Scientist: A phenylalanine on an exposed strand sits at the heart of this site, on antibiotic biosynthesis monooxygenase from Rhizobium.

The target sequence is: MSRPYKFIIAIELHPGTRSEILARAPEVQAATRAEPGCLSYNFFTCTDDPDRLVVVETWKDEAAHASHMEQDHTKRFIAFHEQFHRSLTFETINTGT

The starting minibinder, 89 residues long, is: DDDDDDDISAAELERLTFRAGLAAGRPVTIELDKLPDGGLRLSARIPVGDRAARGAVYRAPDERNHRRFFRRFRRALRRVVREARALAA

The two are predicted to dock like this:
């Protein structure tokens, strides 16, 4: 039996680019939340740093996350935001153990 | 021999972080930093109690072989996972 996985992505952006990402966030959230096995998917902004975003994802199991990574909307969004980030930090919180 | 690709795929890093977490049996952090000189830093950290296993690799600004750089990181990450497991034992 798989256990839920929680995953955090912290994004440091080039100055002045937050609006580009946020314009896409509602669409990405809606599409991702509709995927089988997505338990939650949210973008968060930092209250006092306009160049920081965080995405928090929770998935039913590792297969659900693997499927998410193959979705066209996921690939398009990742390709899109590549031009805007200076740094990415990926962190697993739950590992299913 | 590898393709000439200047971008590290965020998707590949996300998948790798996920798999490393499974292998280590504990939270893993991977960080990609685009350096001011055009170089890249990839690093991994796995906390074990008050200690941590760590590793990092760098790609110089003039190094164009994206796949070789990523292979170096994958090797480093395997070492970091092994160290974390040893610390946890």
């Amino acid at each position: 039996m798989s256990r839920p996985y929680k995953f955090i992505i912290a994004i440091e952006l080039h100055p002045g680019t937050r609006s580009e990402i946020l314009a896409r966030a509602p669409e990405v959230q809606a599409a991702t939340r509709a995927e089988p096995g997505c338990l939650s998917y949210n973008f968060f902004t930092c209250t006092d740093d306009p160049d920081r975003l965080v995405v928090v994802e929770t998935w039913k199991d590792e297969a659900a996350h693997a499927s998410h990574m193959e979705q066209d909307h996921t690939k398009r969004f990742i390709a899109f935001h590549e031009q805007f980030h200076r740094s990415l930090t990926f962190e697993t919180i739950n590992t299913g153990t | 021999d590898d393709d000439d690709d200047d971008d590290i795929s965020a998707a590949e890093l996300e998948r790798l972080t996920f798999r490393a977490g499974l292998a280590a049996g504990r939270p893993v952090t991977i960080e990609l930093d685009k350096l001011p000189d055009g170089g890249l830093r990839l690093s991994a950290r796995i906390p074990v109690g008050d200690r941590a296993a760590r590793g990092a690799v760098y790609r110089a600004p003039d190094e164009r072989n994206h796949r070789r750089f990523f292979r170096r990181f994958r090797r480093a990450l395997r070492r970091v996972v092994r160290e974390a497991r040893a610390l946890a034992a």

How do they meet?

Colleague: The structures and binding effects here all come from computation, not measurement. The binder's first helix lies across that phenylalanine, F90, and target Y5, F7, H65 and M69. Its first strand pairs with the target's backbone from R86 to T92.

Scientist: What does E14->V do in the binder's helix?

Colleague: Predicted binding is weaker. E14 lies against target F7, M69 and F90 and hydrogen-bonds to H65. Valine keeps the aromatic contacts but loses M69 and the hydrogen bond, which apparently outweighs escaping the like charge of target E57.

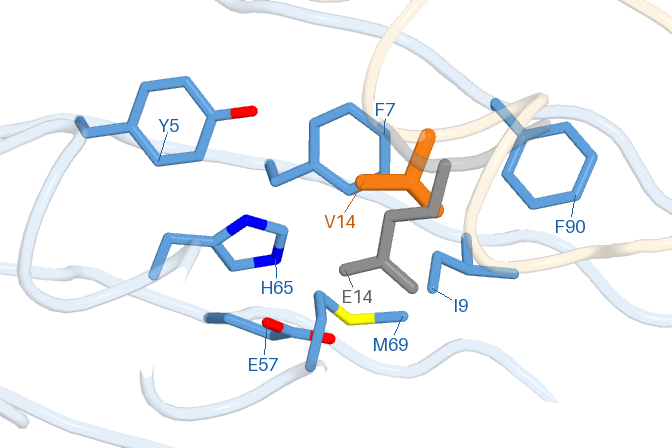
E14->V near target F7, H65, M69 and F90, with the old side chain gray, the new one orange and target residues blue. These views use one predicted model apiece and draw its polar contacts as dashes; the text follows the consensus of the predictions, so the two can differ.

Scientist: And V28->R, on the binder's strand?

Colleague: Predicted affinity falls sharply. Backbone pairing with target T92 survives, but further hydrogen bonding to it goes. The binder also shifts, parting its L13 from target F90 and its E14 from target F7, so arginine seems to disturb the whole fit.

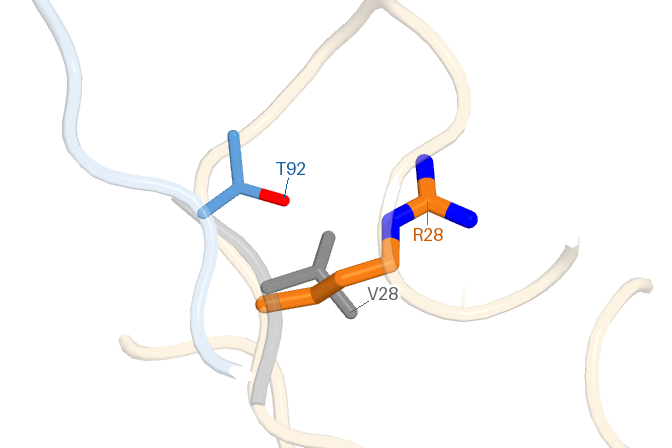
V28->R beside target T92.

Scientist: What about E14->D with L22->F?

Colleague: Predicted binding is about the same. Aspartate keeps the hydrogen bond to target H65, while phenylalanine, farther along the helix, retains target Y5 and adds E62. Their effects can't be separated, and neither is kept.

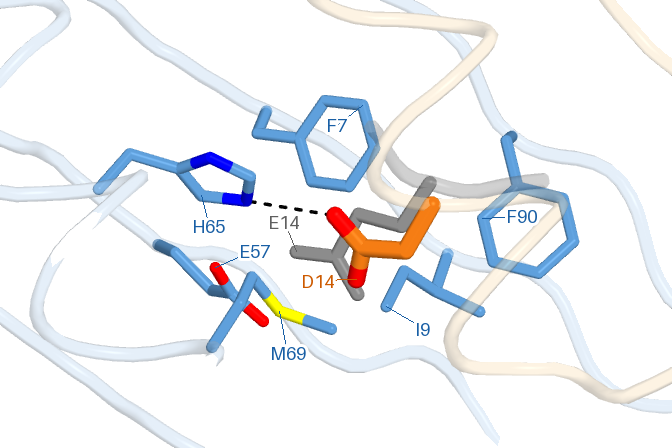
E14->D among target F7, H65, M69 and F90.

Scientist: D7->K together with L13->F?

Colleague: This variant is expected to be a weaker binder. Loop position 7 has no lasting target contact either way, and helix position 13 still rests against target F90. The contacts don't explain the loss.

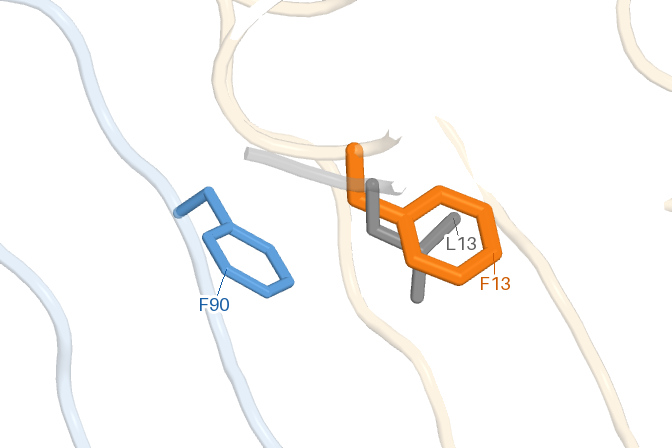
L13->F beside target F90.

Scientist: How does P27->I fare, just before the strand?

Colleague: It is predicted to weaken binding. Proline only grazes target T92 and I93. Isoleucine meets target E91, which also gains a hydrogen bond from binder T29, but the binder's backbone loses hydrogen bonds to target T92 and S87. The strand may sit less well.

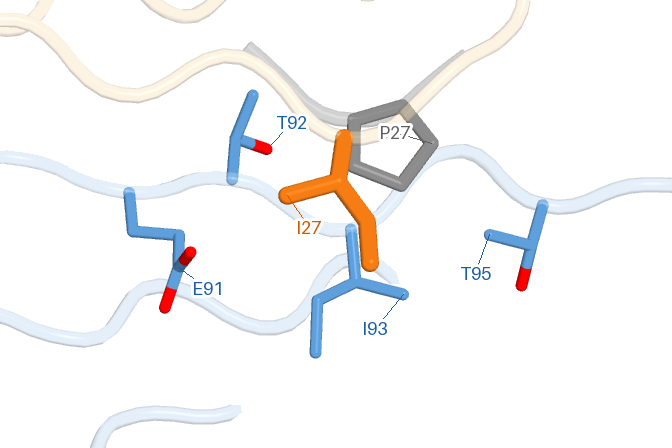
P27->I near target E91, T92 and I93.

Scientist: What about V28->M?

Colleague: Predicted affinity hardly moves. Methionine preserves valine's backbone hydrogen bonding to target T92, so length alone is probably not arginine's problem.

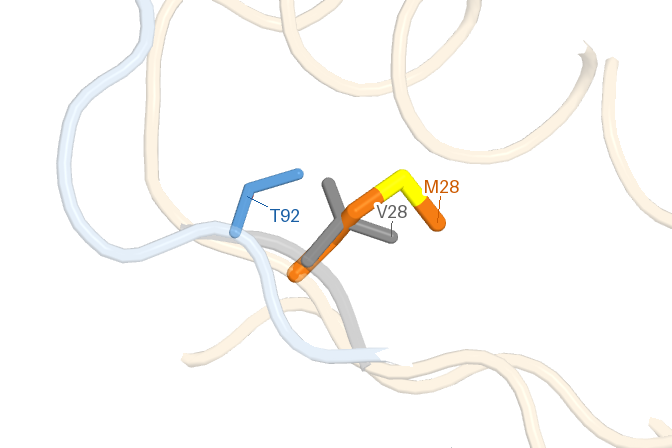
V28->M beside target T92.

Scientist: And R26->H, in the loop?

Colleague: Predicted binding is essentially unchanged. Arginine only brushes target T92, and histidine only brushes T92 and T95. The starting sequence remains the best design so far.

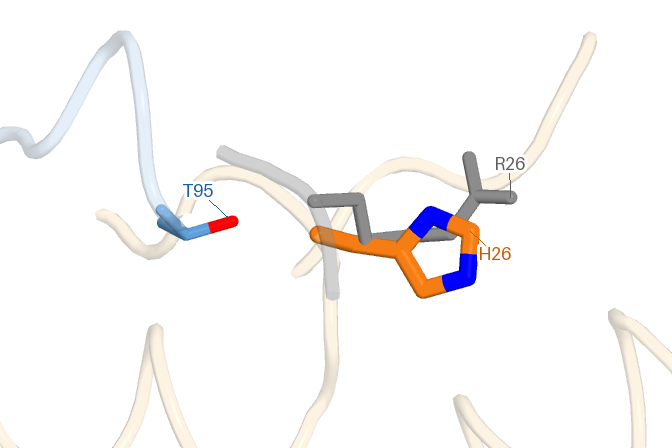
R26->H near target T95.

Scientist: What happens with E14->L?

Colleague: Predicted affinity falls. Like valine, leucine loses target M69 and the H65 hydrogen bond, though its backbone now bonds to target Y5. Other contacts rearrange: binder R15 moves its salt bridge from target E70 to E62, and binder F18 leaves target F7. A hydrophobic side chain seems a poor substitute here, despite the aromatic neighbours.

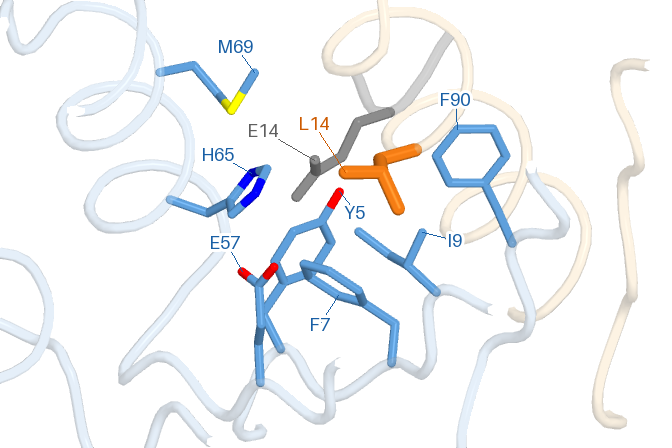
E14->L among target Y5, F7, H65 and F90.

Scientist: And L22->A?

Colleague: There is little change in predicted binding. Alanine gives up leucine's contact with target Y5, suggesting that this contact contributes little. Leucine stays.

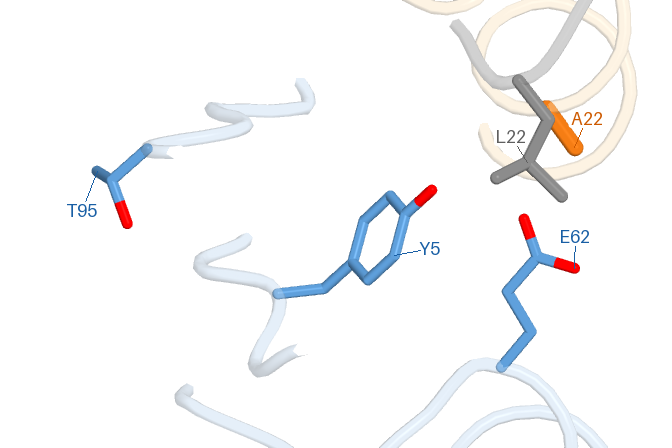
L22->A near target Y5 and E62.

Scientist: What does L32->V do on the strand?

Colleague: Predicted binding is weaker. Pairing with target L88 holds, but the backbone hydrogen bond to target S87 disappears. Valine is shorter and branches nearer the backbone, which may alter how the strand lies.

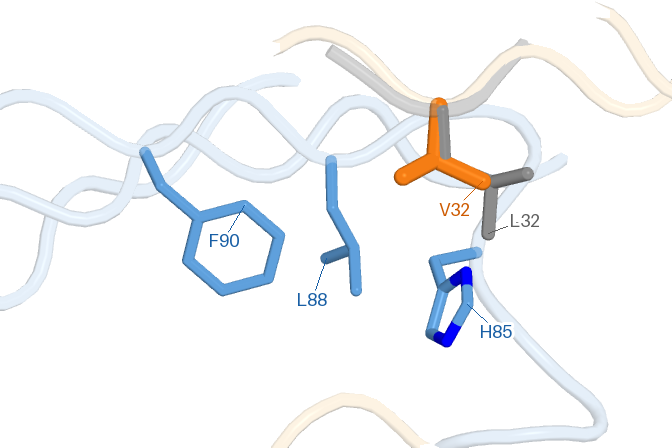
L32->V near target H85, L88 and F90.

Scientist: How about F18->M in the helix?

Colleague: Predicted affinity rises, making this the best design so far. Methionine keeps the ring's contacts with target Y5, E62 and H65, though F7 drops out in this variant. No new contact explains the gain, but a flexible chain may fit among the target's rings more easily.

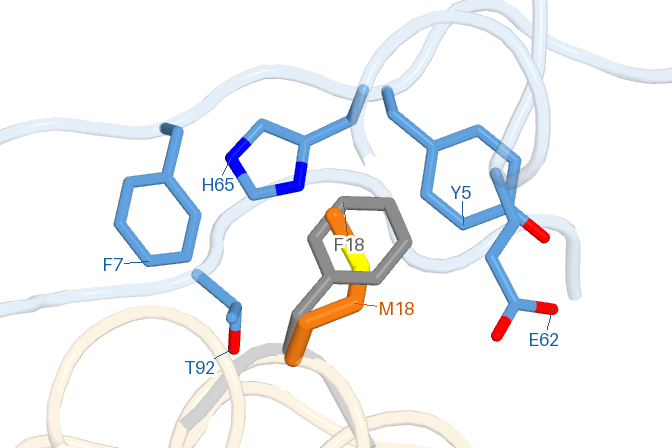
F18->M among target Y5, F7, E62 and H65.

Scientist: On that background, G25->R with E31->R?

Colleague: The pair is predicted to strengthen binding, and both are carried forward. Binder E31 only skims the target strand, whereas R31 forms a salt bridge with target E12 and hydrogen-bonds to S87 and T89. Loop position 25 goes from glancing contact to nothing lasting. R31, with its long reach and complementary charge, is the likelier contributor, but no variant isolates it.

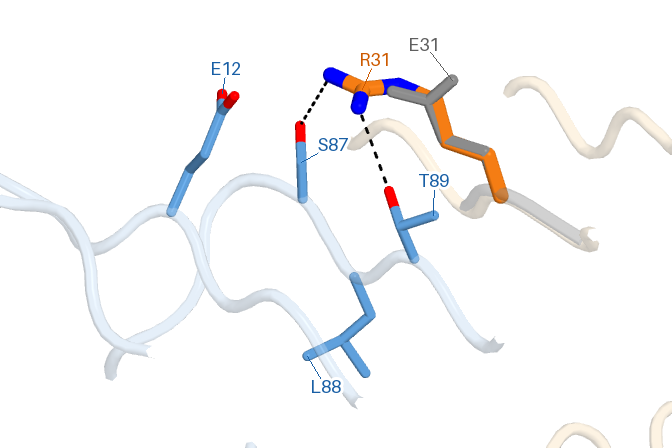
E31->R near target E12, S87 and T89.

Scientist: What about A10->L, early in the helix?

Colleague: It is expected to make a weaker binder. Alanine scarcely reaches the target, while leucine presses against target I78, E82, H85 and L88. However, binder D33 loses its hydrogen bond to target S87, and binder K34 its salt bridge with target E82. The bulk may crowd the strand's end.

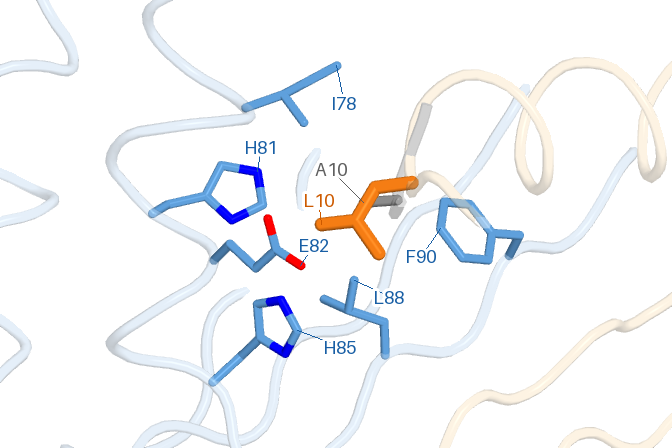
A10->L among target I78, E82, H85 and L88.

Scientist: And P27->S?

Colleague: Predicted affinity stays about level, so proline remains. Serine turns a faint contact with target T92 into a hydrogen bond to its backbone, a gain perhaps offset by a looser loop.

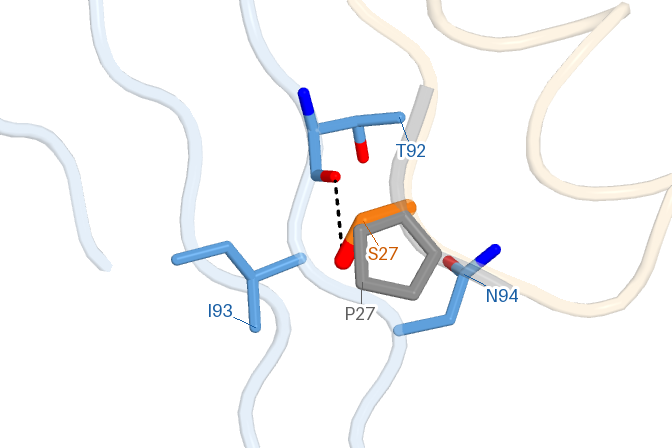
P27->S near target T92, I93 and N94.

Scientist: What if A10->L and P27->S come together?

Colleague: Predicted binding is weaker. Serine again bonds to target T92, and leucine meets target I78, H85 and L88. Binder R15 and D33 lose hydrogen bonds to target M69 and S87 respectively, and binder K34 no longer lies against target R86. The single edits point to leucine as the cause.

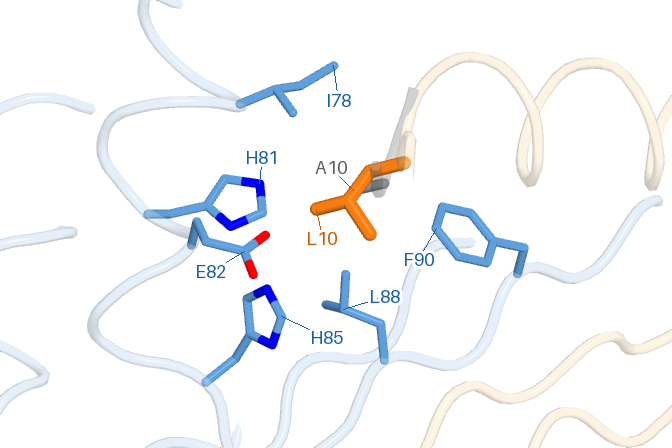
A10->L near target I78, H85 and L88.

Scientist: E14->Q with P27->S?

Colleague: Predicted affinity falls. Serine bonds to the target backbone at T92 and N94. Glutamine keeps target F7, M69 and F90 but loses H65, and binder R15 lets go of M69. Since serine alone is neutral and glutamine matches glutamate in size, the negative charge probably matters.

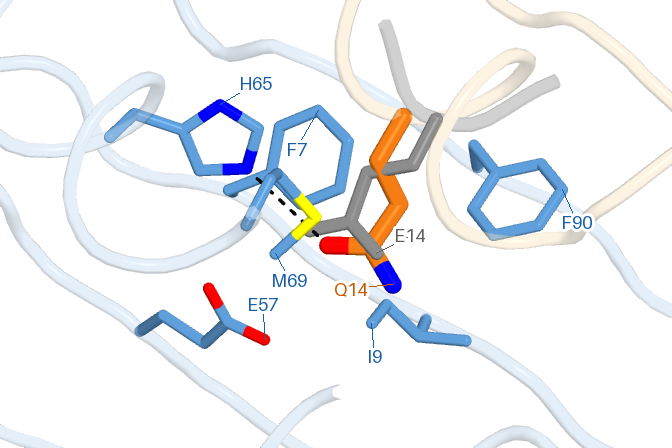
E14->Q among target F7, H65, M69 and F90.

Scientist: What does D7->S do?

Colleague: It leaves predicted binding much as it is, and isn't kept. Neither residue holds a contact with the target from this loop.

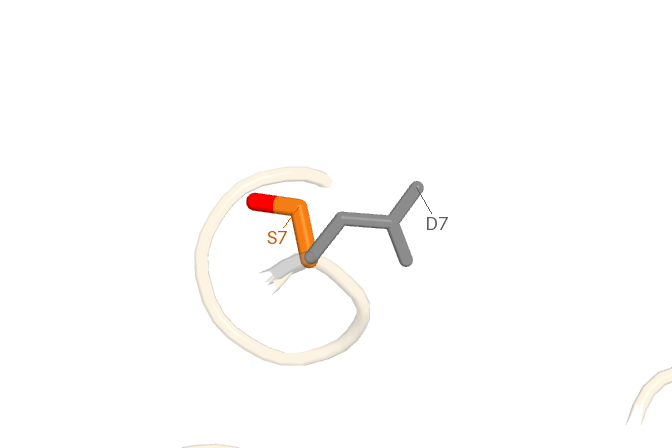
D7->S, with no target residue close enough to draw.

Scientist: And I8->V with A10->L?

Colleague: Together they are predicted to weaken binding. Loop position 8 has no stable contact before or after. Leucine makes the same contacts as it does alone, again at the expense of the binder's D33 hydrogen bond and K34 salt bridge.

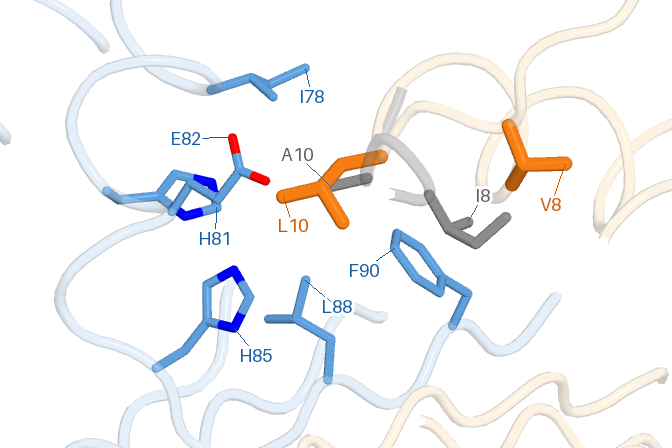
A10->L and I8->V, with target I78, E82, H85 and L88.

Scientist: How about A10->L with E14->Q?

Colleague: This variant is expected to be a weaker binder. Leucine reaches target I78 and L88, but glutamine loses target H65. Binder R15 also leaves target M69, and binder M18 leaves target F7, which it touches in the best design so far. Either edit could contribute.

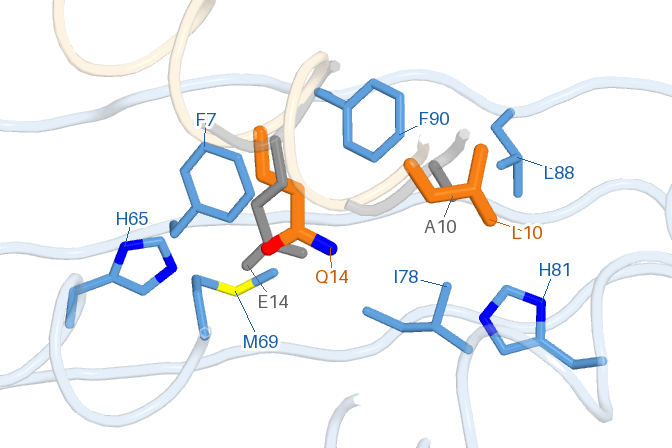
E14->Q and A10->L, with target F7, H65, M69, I78 and L88.

Scientist: Which design is best overall?

Colleague: The one carrying F18->M, G25->R and E31->R. Its predicted binding is much stronger than the starting design's, and its interface is modelled with confidence.

Its sequence is: DDDDDDDISAAELERLTMRAGLAARRPVTIRLDKLPDGGLRLSARIPVGDRAARGAVYRAPDERNHRRFFRRFRRALRRVVREARALAA

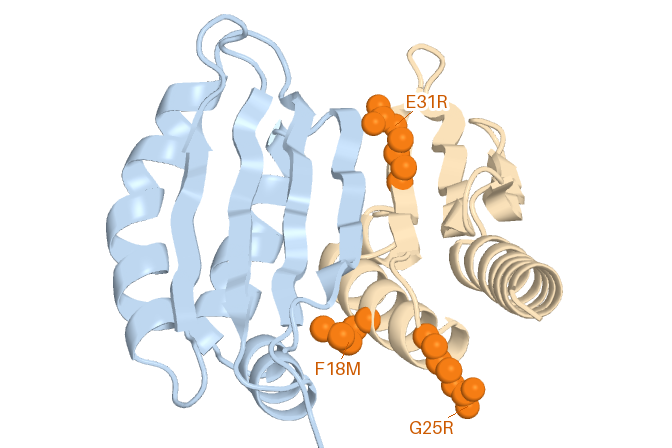
The final complex, with the target pale blue, the binder pale orange and the changed side chains as orange spheres.

Scientist: So what does this target want from a binder?

Colleague: The predictions favor a strand paired with target R86 to T92 through binder positions 28, 30, 32 and 34. They prefer valine or methionine to arginine at 28, and leucine to valine at 32. Positive side chains complement the target's acids, with binder R31, gained alongside R25, reaching E12 and binder K34 reaching E82.

On the helix covering target F7 and F90, they favor an acidic side chain at 14 that hydrogen-bonds to target H65, and flexible methionine over phenylalanine at 18. Binder positions 22 and 26 look tolerant. They disfavor uncharged residues at 14, leucine in place of the small alanine at 10, and isoleucine at 27. At both 10 and 27, the extra packing comes with lost polar contacts elsewhere.